User: What surface does this minibinder cover on its target, the PTS lactose/cellobiose transporter subunit IIA from Erysipelotrichaceae?

Target sequence: MTKDELDMVSFGIIADAGDGKSYAFDALSAARKGDFGSCEALLAKARAAIEKGRRAQTDLLFAEMNGEHHEVNVLLVHSQDHLMDAMQTMDLVTELIVQIKEQKKLEKRVEELERRIEK

Starting binder, 82 residues: SKTPAETADEIFELVRNGELTVESVAAVLLEALRENGESRISSETVLAIARALMELARALGERISSAELLIIAQAFEEVNFQ

In silico complex, binder last:
Amino acid sequence: MTKDELDMVSFGIIADAGDGKSYAFDALSAARKGDFGSCEALLAKARAAIEKGRRAQTDLLFAEMNGEHHEVNVLLVHSQDHLMDAMQTMDLVTELIVQIKEQKKLEKRVEELERRIEK
Amino acid sequence: SKTPAETADEIFELVRNGELTVESVAAVLLEALRENGESRISSETVLAIARALMELARALGERISSAELLIIAQAFEEVNFQ
């Protein structure tokens, strides 16, 4: 793999991580609006984008195992930071969406109780 | 509207004239988003711009360095996520 090819792979990981992070935040936004169908579709896109970045990283490992020894450069290091950041974002957004769903269930119960009291 | 090739041309001029900064690239990217009516730049577009940049440099017998690509990546990040 040439230096240019390695830099393109690294840039691709940064881009894929960015897509994953963007889709994750879009899913959170959909959940806040109560659109859980769109939320789930966007989470699936986030996971797919992150998996694409992880696959590219795995391909670099296989090139190394086949005797292609590449110097670590700042772009490659930056790509790893972004992949990890996107994975962390996905985990946090997933937990926030769980809490949003529980909050909406509670809101429904309060509204039902209010209707029964105001009879 | 602005294509990835047109955006790459503008960024390549910044490389060639020694004006490549996160701020200057971000300005080019923000104008492209405005012209295209978009709020973020997809990974597909990011890669198309990067490929066009490398092809421009190769056509002149030059190379976009990893440090220059890092500046460009940081500009994409600023525009898309900050």

Reply: It covers a mostly helical face. One target helix presents a nonpolar strip of M8, F11, G12 and A15, with acidic D4 and D7 at one end and D16 and D19 at the other. Alongside lie the target's V74, L75, H78 and H82. The binder meets this face with helices 3 and 4 and nearby loops. Every structure and every effect on binding here is a computed prediction, not a measurement.

User: What does M54K, in binder helix 3, do?

Reply: Computed binding goes down sharply. Methionine rests against target M8, while the lysine variant cannot be placed reliably. A charge probably suits this spot poorly. The starting design remains the reference, meaning the best so far, on which each round builds.

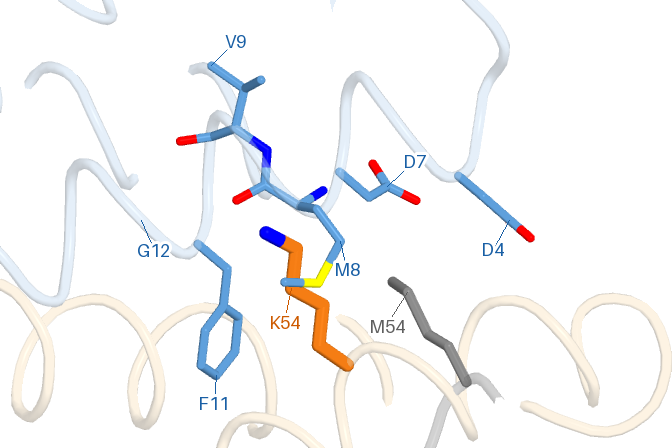
M54K overlaid on the earlier pose near target D4, M8 and F11, with the old side chain gray, the new one orange and target residues blue. Dashes in these pictures mark polar contacts in a single prediction; some don't hold up in repeat predictions, and the text doesn't count them.

User: And A50F, one turn back along that helix?

Reply: Predicted affinity falls. Alanine fits against target M8 and F11. The variant's pose is uncertain, so it is only an inference that a rigid ring is too bulky there.

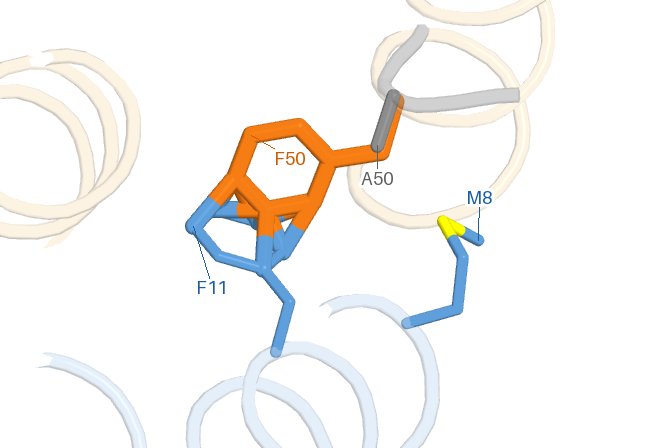
A50F beside target M8 and F11.

User: How does A73Y fare in helix 4?

Reply: Predicted binding is weaker. This alanine also lies against target F11, and no dependable arrangement emerges with tyrosine. The helix may approach too closely to admit a large ring.

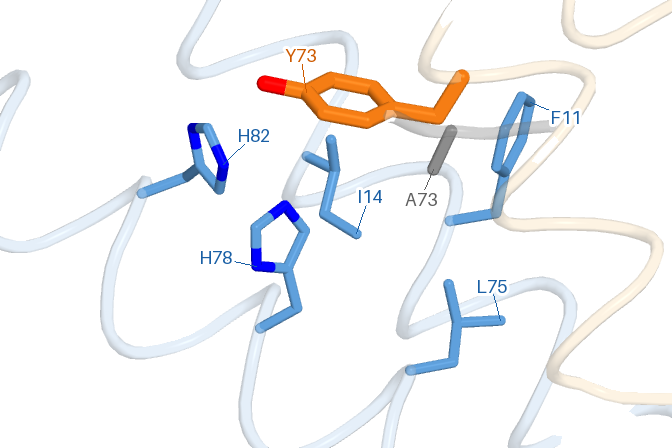
A73Y with target F11, I14, L75, H78 and H82.

User: What about E77N, further along helix 4?

Reply: Predicted binding is reduced. Glutamate lies against target H78 and H82 and hydrogen-bonds to both. Asparagine is shorter and neutral, so it may lack the reach or charge for this patch, though its contacts cannot be assigned.

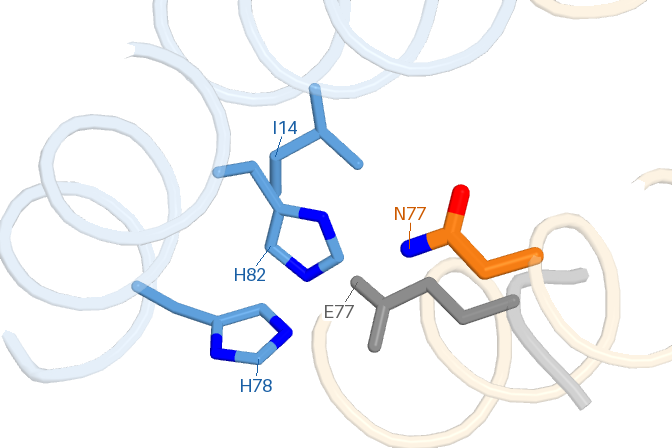
E77N near target I14, H78 and H82.

User: What happens with S43Y in helix 3?

Reply: Predicted affinity falls steeply. Serine sits against target A15 and D19 and hydrogen-bonds to D19 through both backbone and side chain. The tyrosine variant has no trustworthy pose, plausibly because the ring crowds that close approach.

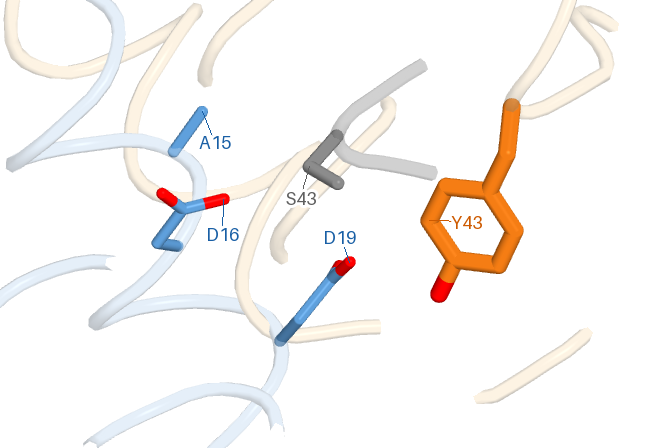
S43Y overlaid on the earlier pose, with target A15, D16 and D19.

User: How does A50M compare with the reference?

Reply: Predicted binding is essentially unchanged, so alanine stays. Methionine touches the same target residues, M8 and F11, perhaps bending to fit where phenylalanine cannot. Elsewhere, binder V46 loses contact with target F11, and binder R63 and S66 lose their polar links to target D7.

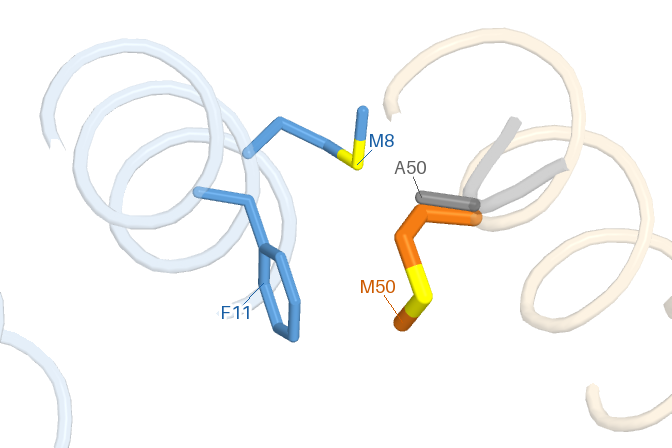
A50M beside target M8 and F11.

User: What does S43G do?

Reply: Computed binding goes up sharply, and this variant becomes the reference. Glycine keeps the backbone hydrogen bond to target D19 and gives up serine's other contacts, while binder I72 loses touch with target F11. Those losses do not explain a gain. Taken with the tyrosine result, it suggests that the backbone settles best here with no side chain in the way.

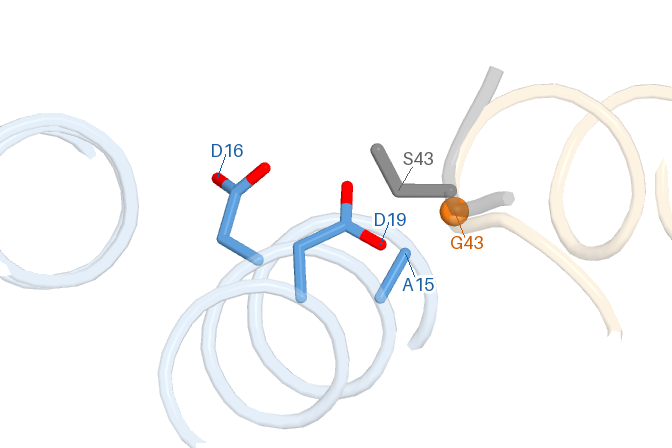
S43G with target A15, D16 and D19.

User: And L70K, in helix 4?

Reply: Predicted binding is much weaker. Leucine nestles against target V74 and H78, whereas the lysine variant's placement is unclear. This patch probably needs nonpolar cover, which a charged side chain supplies poorly.

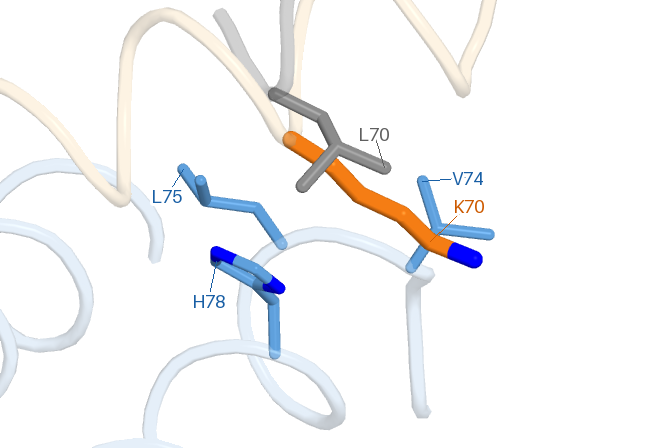
L70K overlaid on the earlier pose, with target V74, L75 and H78.

User: What about L47K, in helix 3?

Reply: Predicted affinity rises, and L47K joins S43G in the reference. Leucine touches target F11 and G12; lysine runs along M8, G12 and A15 and forms a salt bridge with D16. Its carbon chain seems to preserve packing while its tip reaches the acid, despite target K52 nearby. Binder I72 regains target F11, and binder E44 pairs with target K52, though it also nears the like-charged D16.

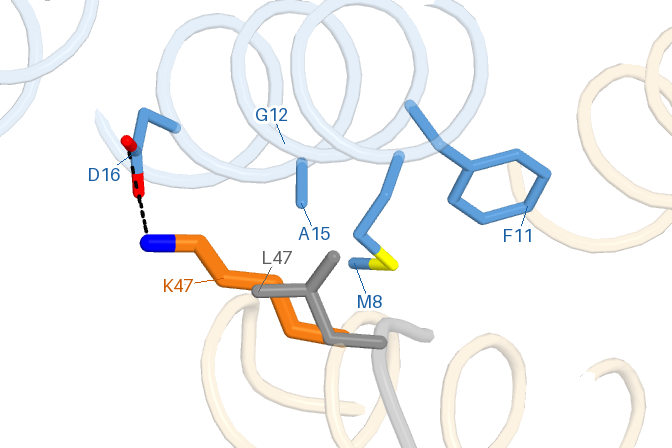
L47K among target M8, F11, G12, A15 and D16.

User: How does I64R fare, in the loop between helices 3 and 4?

Reply: Computed binding goes down. Isoleucine only grazes target D7, and arginine merely brushes K3, D4 and D7, forming no salt bridge. Binder K47 loses target M8, and binder R63 loses its packing against target D4 and its bridge to D7. The cost may be indirect, through a disturbed loop.

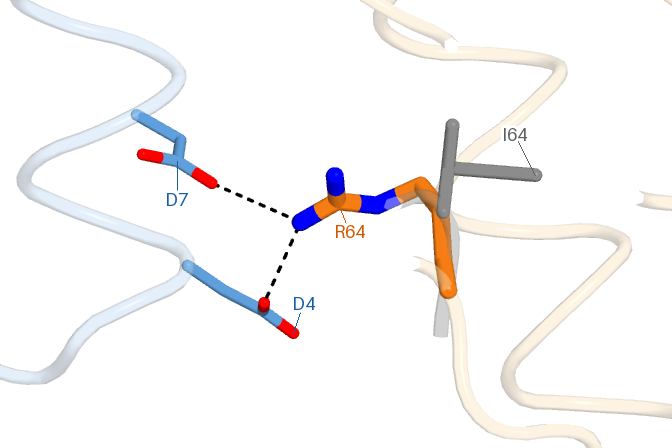
I64R near target D4 and D7.

User: And R63Q, next door?

Reply: Predicted affinity holds about level, and the reference stays. Arginine lies against target K3 and D4 and forms salt bridges with D4 and D7; glutamine hardly reaches K3 and D4. Those bridges apparently add little, perhaps because water competes for the charges.

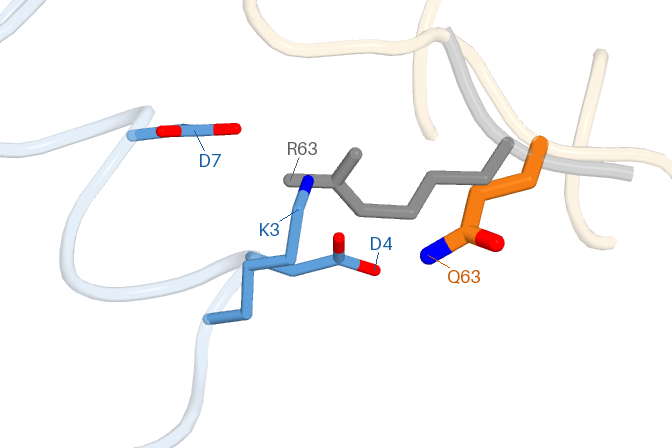
R63Q with target K3, D4 and D7.

User: What does S42K do, in the loop before helix 3?

Reply: Predicted binding is about the same, so serine stays. Both residues only skim target D19. A positive charge near an acid seems to offer little unless the two actually pair.

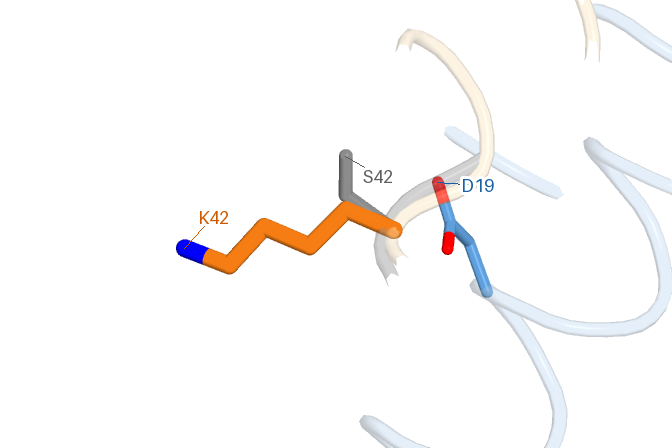
S42K near target D19.

User: What happens with F76R, in helix 4?

Reply: Predicted binding is improved, and F76R is carried forward with S43G and L47K. Phenylalanine leans on target F11; arginine instead forms a salt bridge with D19 and a hydrogen bond to the backbone of A15. These links appear to outweigh the losses, which include binder E77's hydrogen bonds to target H78 and H82 and binder F81's contact with target G18.

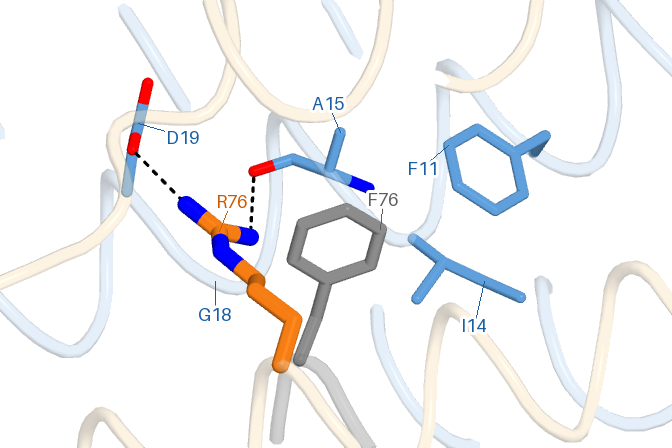
F76R with target F11, I14, A15, G18 and D19.

User: How about A50G?

Reply: Predicted affinity falls a long way. Alanine's methyl group fits against target M8 and F11, which glycine scarcely reaches, and binder K47 and R51 both lose contact with M8. Glycine likely leaves a gap and may also loosen the helix.

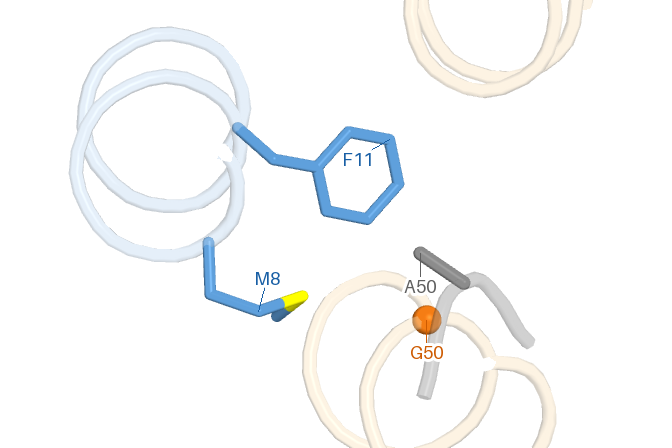
A50G beside target M8 and F11.

User: What does the charge reversal R63E do?

Reply: Computed binding hardly moves, and arginine is retained. Its bridges to target D4 and D7 give way to one between glutamate and target K3, with the like-charged D4 close by. Together with the glutamine round, this suggests a tolerant loop position.

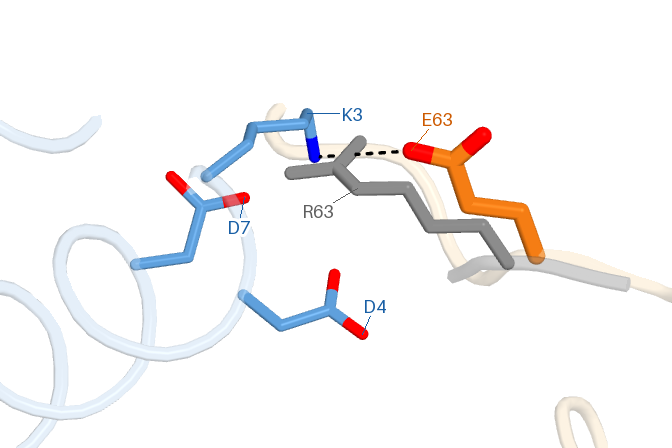
R63E with target K3, D4 and D7.

User: And S65R, in the same loop?

Reply: Predicted binding is greatly reduced. Serine has only a glancing contact with target D7, and the arginine variant yields no reliable pose, so the contacts do not explain the drop. A serine just before a helix often caps it, which might be its role here.

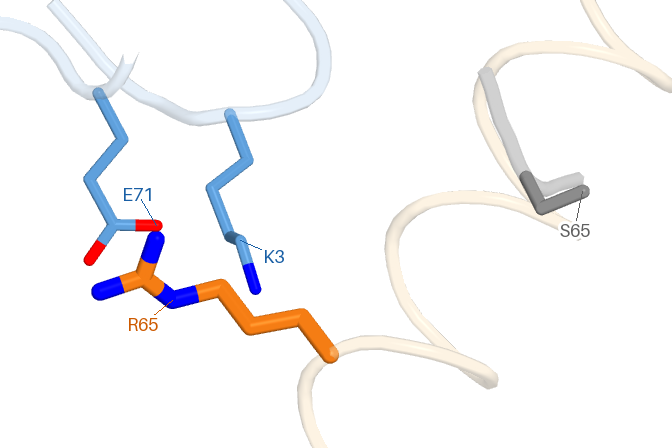
S65R overlaid on the earlier pose, with target K3 and E71.

User: What does L69Y do, in helix 4?

Reply: Predicted binding is roughly unchanged, so leucine stays. Tyrosine keeps leucine's contacts with target D7, F11 and L75 and adds M8. Binder S66 gains target N73, but binder K47 loses target M8 and binder A73 loses target F11. The gains and losses may cancel.

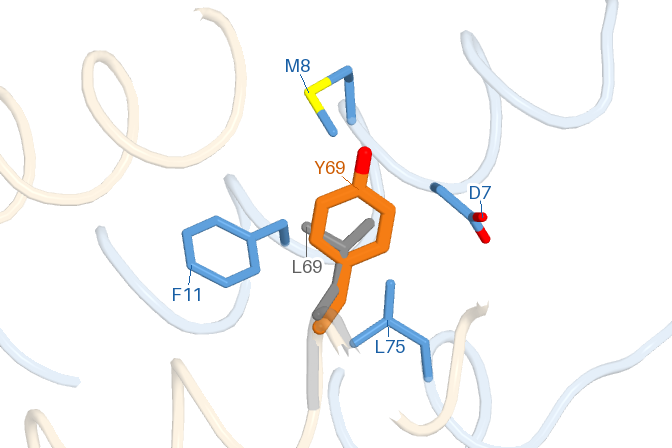
L69Y among target D7, M8, F11 and L75.

User: Which design is best overall?

Reply: The one carrying S43G, L47K and F76R. Its predicted binding is much stronger than the start's, and its interface is modelled with confidence.

Its sequence: SKTPAETADEIFELVRNGELTVESVAAVLLEALRENGESRISGETVKAIARALMELARALGERISSAELLIIAQAREEVNFQ

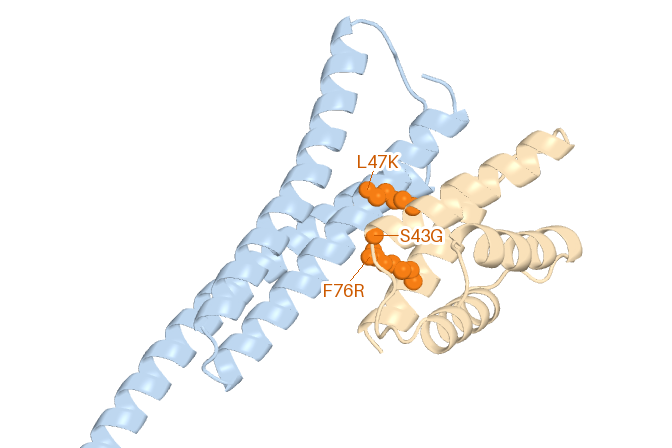
The whole final complex, with the target pale blue, the binder pale orange and side chains that differ from the start as orange spheres.

User: So what does this target want from a binder?

Reply: The predictions favor a close nonpolar fit over target M8 and F11, with positive side chains reaching the acids beside it. On the binder, that means lysine at 47 for target D16, arginine at 76 for target D19, and glycine at 43, where the backbone itself bonds to D19.

In the binder's nonpolar center, they favor alanine at 50, with methionine tolerated, and alanine at 73. Leucine or tyrosine serves at 69. Binder M54 and L70 are best kept nonpolar, and glutamate is preferred to asparagine at 77, where it ends up pairing with target K21.

They disfavor aromatic rings at binder positions 43, 50 and 73, glycine at 50, lysine at 54 or 70, and arginine at 64 or 65. Charge changes at 42 and 63 matter little. Added positive charge appears to help predicted binding where a helix holds it within reach of target D16 or D19.